Side-chain replacements in a nanobody against an Erwiniaceae protein domain

A phenylalanine on one of the target's strands, with a tyrosine and an aspartate to either side, marked the site explored here. The target was a large polyvalent protein associated domain-containing protein from Erwiniaceae, and the binder was a nanobody. All structures and outcomes were computed, and none was checked by experiment.

Target sequence: MIQRSQGRQVVSHIRKDLKIEFPGVKFSVKKQSIDSISINWTNGPTEKEVRRIIVKYSSDFVEIKYIFTDRHYSDVMKRKAVEMIIRKFGRYLDGEEITLERFNKGELYHVGQVYFRHGQGVQGEIKATLENMKE

Starting nanobody: QVQLQESGGGLVQAGGSLRLSCAASGSISSFYIVGWYRQAPGKQRELVAHSTSDGSTYYADSVKGRFTISRDNAKNTVYLQMNSLKPEDTAVYYCNASKPVTPIIYTRYWGQGTQVTVSS

The two are predicted to dock like this:
Amino acid sequence: MIQRSQGRQVVSHIRKDLKIEFPGVKFSVKKQSIDSISINWTNGPTEKEVRRIIVKYSSDFVEIKYIFTDRHYSDVMKRKAVEMIIRKFGRYLDGEEITLERFNKGELYHVGQVYFRHGQGVQGEIKATLENMKE
Amino acid sequence: QVQLQESGGGLVQAGGSLRLSCAASGSISSFYIVGWYRQAPGKQRELVAHSTSDGSTYYADSVKGRFTISRDNAKNTVYLQMNSLKPEDTAVYYCNASKPVTPIIYTRYWGQGTQVTVSS
């Protein structure tokens, strides 16, 4: 009889907890390797909100060394974040148009450098906005 | 807030070499784990290699002896040297960097990917 690994048990428990806490959100919880688990979802709760649910697994398992959280964003949510930035700083900054298409292509790092101390320009600001948005 | 951007992908003949680079727009020294993943058409994204800040490395069995991960904290860059390339190495390669938020829970940051195509 094949013994169930500790990692599969952790995956099952995480799936259950996330379904209870965020019932309308589709989570993908998978073993990524022998010692790691990957948790993926789109929009939904922030990474901080998810971490608060799964933090109880931080110290319970010898076999699992890494639990990764990966939040993805739909074009609708990304467009909302872009529009929030446009509302605050304008559609053009440093002579460059701020658009979703340019954000998706990673073309906005150099834009607005004087306004953003993180060094990532409008690109980084839109990403930070997304990270704090809830759905 | 970290952005990662891959470069160095392209078309190469079997047996050839490529070096992938991943530039970070923040300090890469703050990341405990940096790594490379790949996703071939119709397959799940898989871990290729990672490096921890203490110098430990991991390689998938399919790439051991052929691929080498390295990091240059001064340039905020992660590299993947790929030698003796095979057609089955064809995939989109993604850079990844991770910070711990609790002992074993990590937030991951991903690049947008770079295509590697190995022709026979």

Numbering runs sequentially along each chain and follows no antibody scheme. At the start, the binder's CDR3 paired its backbone with the target strand carrying Phe68 and rested against the helix bearing target Arg51, Ile54 and Val55. Each trial made replacements in the reference, meaning the best design so far, and was compared with it.

1. After Pro103Thr/Ile105Leu/Tyr106Asn, the binder showed a predicted loss in affinity. Ile105 had nestled among target Arg51, Ile54, Val55 and Ile67, Tyr106 had lain against target Tyr66 and Phe68, and Pro103 had only grazed target Ser58. The variant could not be placed reliably. Disturbed hydrophobic packing was a plausible cause, but no single replacement could be blamed.

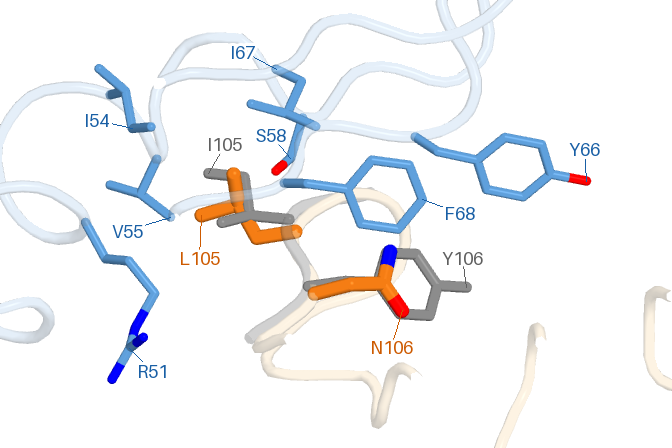
Ile105Leu and Tyr106Asn near target Ile54, Val55, Tyr66 and Phe68, with old side chains gray, new ones orange and target residues blue. These views use one predicted model apiece and draw its polar contacts as dashes; the discussion ignores those that don't recur across predictions.

2. When it came to Ser30Arg/Tyr32Lys, modelled binding got better. Neither CDR1 position touched the target consistently before or after, so the contacts did not explain the gain. Both replacements entered the reference.

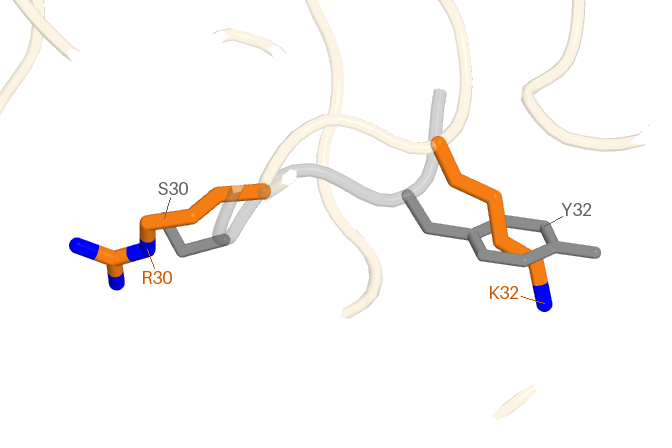
Tyr32Lys and Ser30Arg, with no target residue close enough to be drawn.

3. Carrying Ile104Thr/Ile105Lys, the binder was predicted to bind far less readily. Ile104 had packed against target Ser58, Lys65 and Ile67 and paired with the Ile67 backbone. In a shifted pose, Thr104 lost that pairing, hydrogen-bonded to Ser58 and met target Ile54 and Val55, while Lys105 found no stable partner. A charged side chain probably suited this hydrophobic patch poorly.

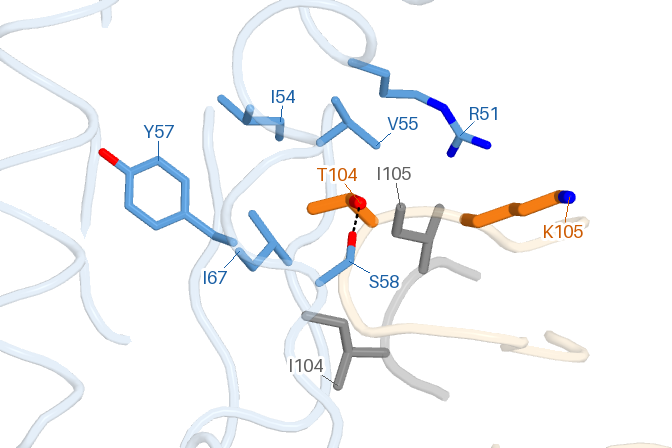
Ile104Thr and Ile105Lys near target Ile54, Val55, Ser58 and Ile67, with the old binder laid onto the new pose.

4. Tyr106Gln/Arg108Thr brought a large loss in predicted affinity. Gln106 kept the backbone pairing and still touched target Tyr66 and Phe68, though without an aromatic ring. Thr108 reached the backbone of target Thr69 but gave up arginine's hydrogen bonds to target Gln32 and Ser38 and its salt bridge with target Asp70. Either loss could have mattered.

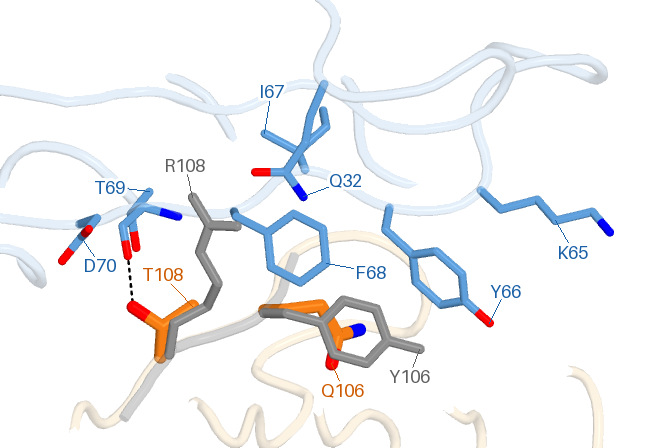
Tyr106Gln and Arg108Thr near target Gln32, Tyr66, Phe68 and Asp70.

5. With Thr102Leu, computed binding improved. Threonine had hydrogen-bonded to target Ser58, whereas leucine packed against target Arg51 and Val55. Covering the valine and the nonpolar stem of the arginine was apparently worth more than an exposed hydrogen bond. Leu102 was carried forward.

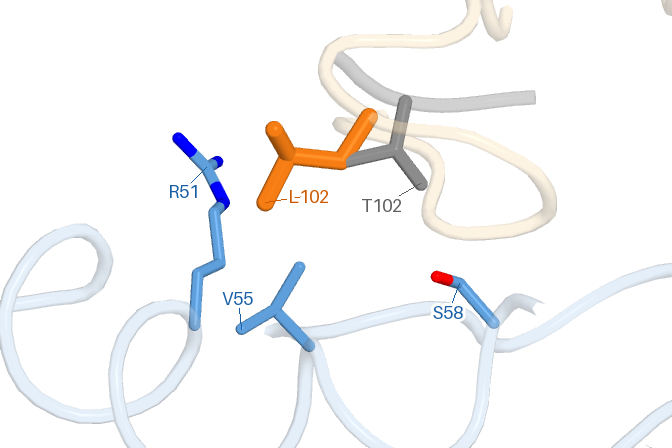
Thr102Leu beside target Arg51, Val55 and Ser58.

6. Given Ile105Leu/Arg108Tyr, the binder was expected to bind much less readily, and no dependable pose emerged. Leucine branches differently from isoleucine and may have fitted poorly against target Ile54 and Val55. Tyrosine, being uncharged, could not reproduce the salt bridge to target Asp70. The trial did not separate these possibilities.

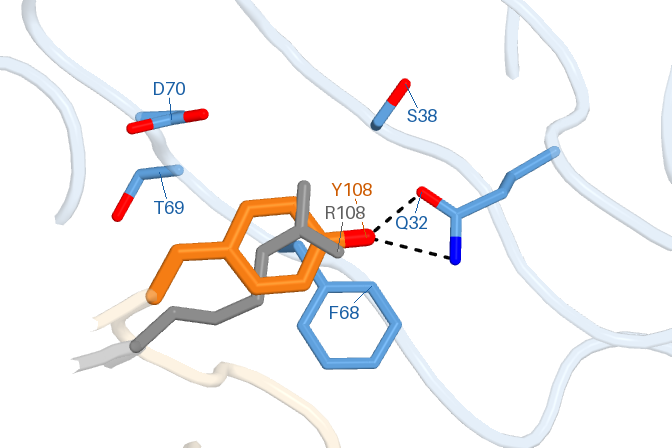
Arg108Tyr near target Gln32, Ser38, Phe68 and Asp70.

7. After Lys32Leu/Pro103Leu/Tyr106His, predicted affinity fell. Leu32 gained contact with target Tyr66, Leu103 settled onto target Ser58, and His106 retained tyrosine's partners. The contacts thus offered no clear cause, although the smaller, more polar histidine ring may have covered target Tyr66 and Phe68 less well.

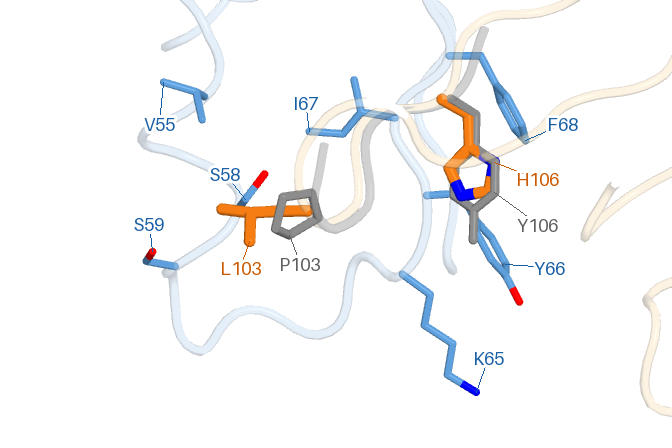
Tyr106His and Pro103Leu near target Ser58, Tyr66 and Phe68.

8. As for Ile104Phe/Arg108Trp, modelled binding got worse. Phe104 kept its backbone pairing but traded packing on target Ile67 for target Ser59. Trp108 lay on target Phe68 and Asp70 and paired with the target Thr69 backbone, without arginine's side-chain hydrogen bonds or salt bridge. Added bulk seemed not to repay those losses.

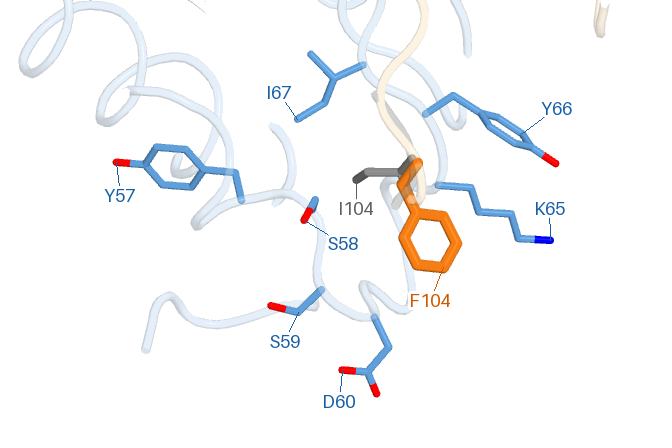
Ile104Phe near target Ser58, Ser59, Lys65 and Ile67.

9. Bearing Leu102Trp/Arg108Tyr, the binder was predicted to bind far less readily. Trp102 stayed on target Val55 and hydrogen-bonded to target Ser58 but left target Arg51. Tyr108 preserved the hydrogen bond to target Gln32, but not the one to target Ser38 or the salt bridge to target Asp70. Arginine's charge may have been missed, though the tryptophan could also have contributed.

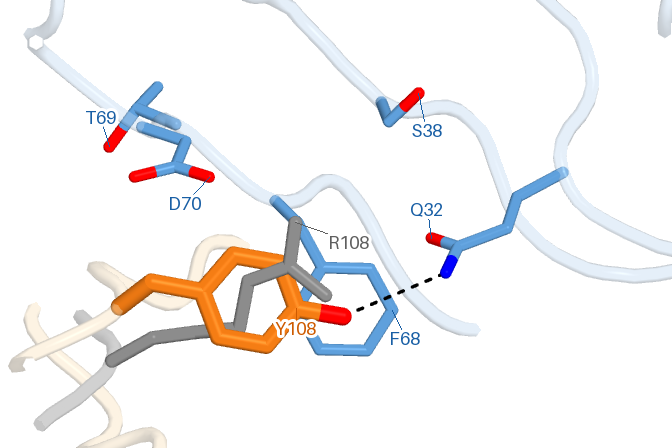
Arg108Tyr beside target Gln32, Ser38, Thr69 and Asp70.

10. After Leu102Phe/Pro103Glu, predicted affinity was roughly level with the reference. Phe102 kept target Val55 and exchanged target Arg51 for Ser58, to which Glu103 also hydrogen-bonded. This part of the loop appeared tolerant, unless opposing effects cancelled. Neither replacement was kept.

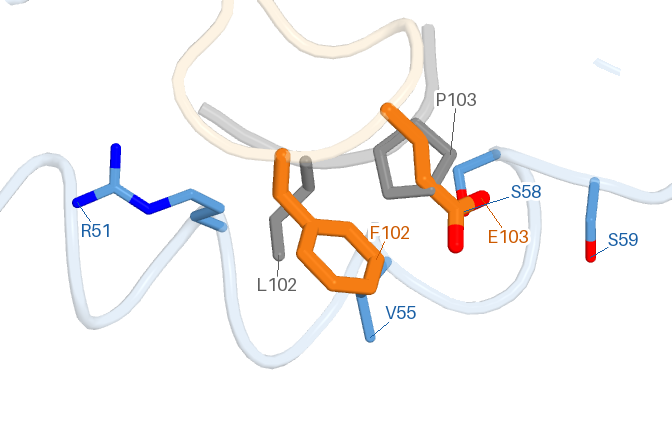
Leu102Phe and Pro103Glu near target Arg51, Val55 and Ser58.

11. In the case of Pro103Ile/Ile105Phe/Tyr106Val, computed binding got much worse, and the complex could not be modelled with confidence. Phenylalanine may have crowded the space beside target Ile54 and Val55, while valine offered little surface to target Tyr66 and Phe68. Losing proline could also have loosened the loop.

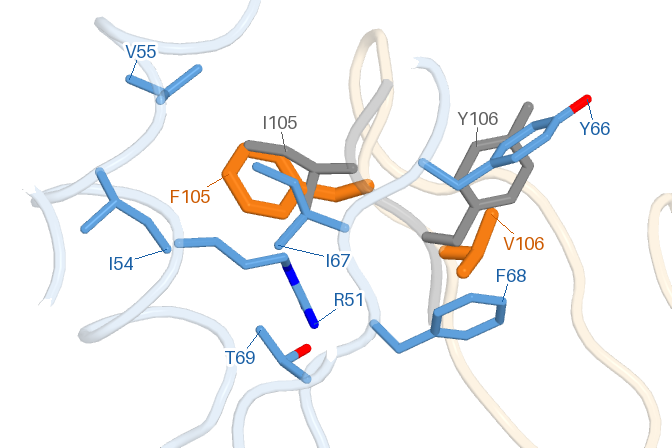
Ile105Phe and Tyr106Val near target Ile54, Val55, Tyr66 and Phe68.

12. With Tyr58Arg/Ser98Ala/Tyr109Thr, the binder was predicted to bind more readily. In CDR2, Arg58 formed a salt bridge with target Asp35, where tyrosine had made no lasting contact. Ala98 touched target Phe68 as serine had, offering a less polar surface, and Thr109 merely brushed target Lys127. The salt bridge was a possible explanation, but it was not tested alone. All three replacements joined the reference.

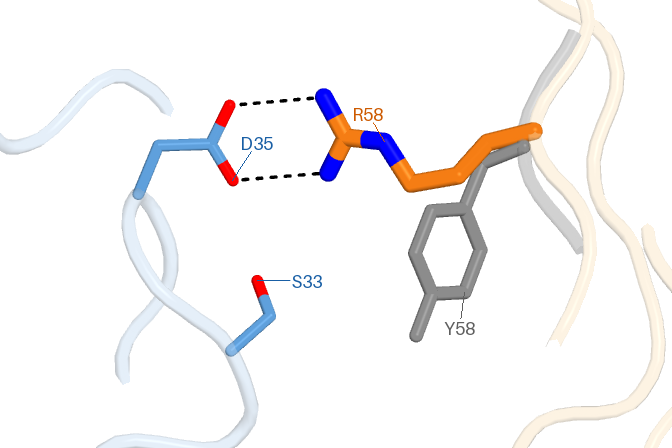
Tyr58Arg beside target Ser33 and Asp35.

13. Lys32Tyr/Thr109Tyr gave a gain in predicted affinity. Both restored starting residues, suggesting that Lys32 and Thr109 were dispensable in this background. The binder's Tyr32 made no consistent contact, and its Tyr109 only skimmed target Glu131. Framework contacts rearranged, with binder Gln3 meeting target Gly124, but the cause of the gain remained unclear. This variant became the reference.

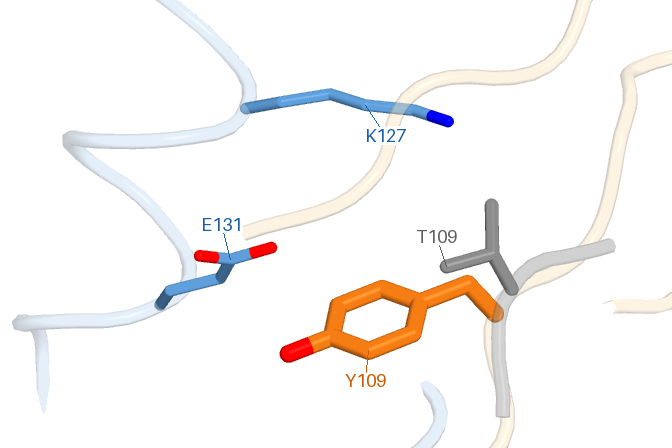
Thr109Tyr near target Lys127 and Glu131.

14. When it came to Thr52Trp/Arg108Pro/Tyr109Lys, modelled binding worsened sharply. Trp52 packed on target Tyr66 and Phe68, going beyond threonine's light touch, and Lys109 formed a salt bridge with target Glu131. Pro108, however, lost arginine's hydrogen bond to target Gln32, its packing on Phe68 and its backbone pairing with target Thr69. Proline has no amide hydrogen to donate, so interrupted strand pairing may have outweighed the new contacts.

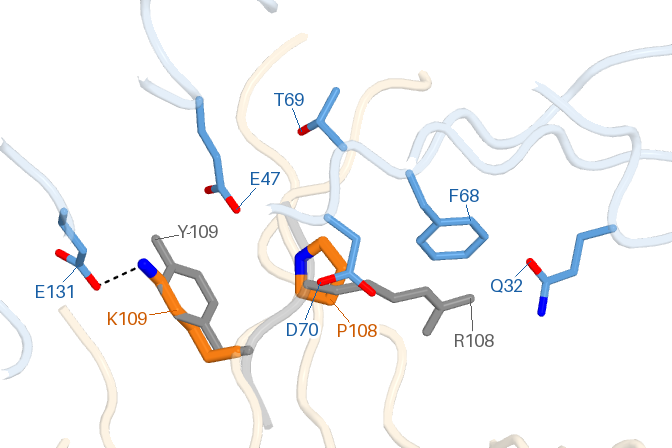
Arg108Pro and Tyr109Lys near target Gln32, Thr69, Asp70 and Glu131.

15. Carrying Ala98Met/Tyr106Gln, the binder was expected to bind far less readily and had no trustworthy pose. Both original residues had rested on target Phe68. Methionine may have been too long for the space alanine occupied, while glutamine removed the aromatic ring at 106.

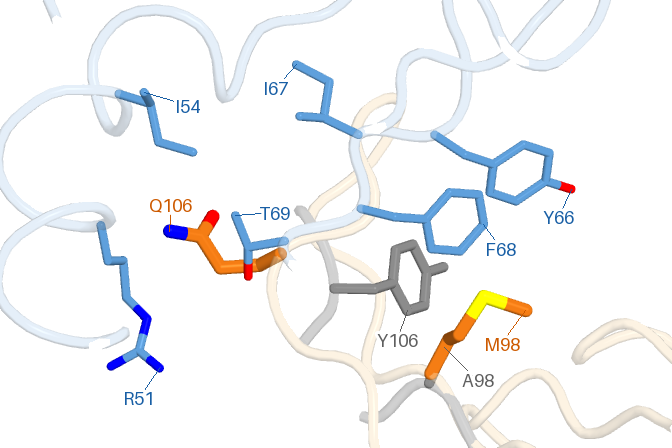
Tyr106Gln and Ala98Met near target Tyr66, Ile67 and Phe68, with the variant laid onto the earlier design's pose.

16. After Tyr106Ile, the binder showed a large predicted loss in affinity. Isoleucine still touched target Tyr66 and Phe68 and paired with the strand, but a further backbone hydrogen bond to target Thr69 disappeared, as did binder Ile33's packing on both rings. This lone replacement suggested that hydrophobicity was not enough and that tyrosine's broad ring helped organise the aromatic cluster.

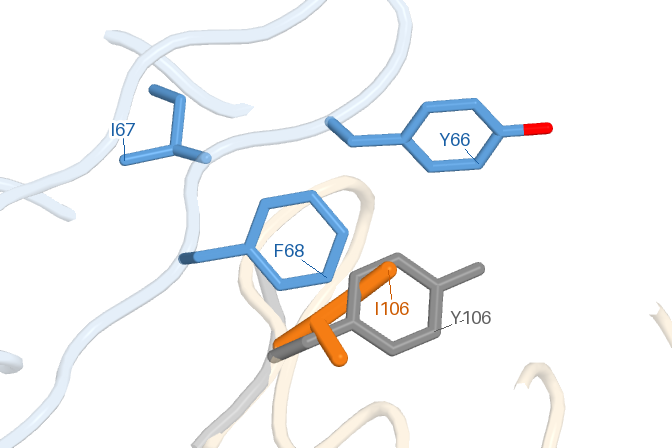
Tyr106Ile beside target Tyr66, Ile67 and Phe68.

The best design came from trial 13. It differed from the start by Ser30Arg/Tyr58Arg/Ser98Ala/Thr102Leu and was predicted to bind far better, with a confidently modelled interface.

Final nanobody: QVQLQESGGGLVQAGGSLRLSCAASGSISRFYIVGWYRQAPGKQRELVAHSTSDGSTRYADSVKGRFTISRDNAKNTVYLQMNSLKPEDTAVYYCNAAKPVLPIIYTRYWGQGTQVTVSS

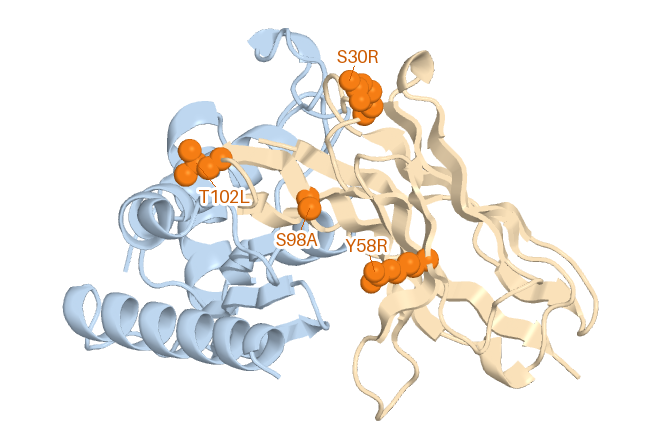
The final complex, with the target pale blue, the binder pale orange and side chains that differ from the start as orange spheres.

Against this target, the predictions favored a CDR3 that paired its backbone with target Ile67 and Thr69 and covered the neighbouring nonpolar surfaces. The clearest preferences, each tested alone, were tyrosine over isoleucine at binder 106, against target Tyr66 and Phe68, and leucine over threonine at binder 102, against target Arg51 and Val55.

Combined replacements gave less certain support for keeping isoleucine at binder 104 and 105, beside target Ile67 and Ile54, a small residue at binder 98, and arginine at binder 108, near target Gln32 and Asp70. Arg30 and Arg58 accompanied gains, but neither was among the final model's contacts. The predictions argued against charge or extra bulk at 105, giving up tyrosine at 106, proline at 108, and buying peripheral contacts at the expense of this central strand.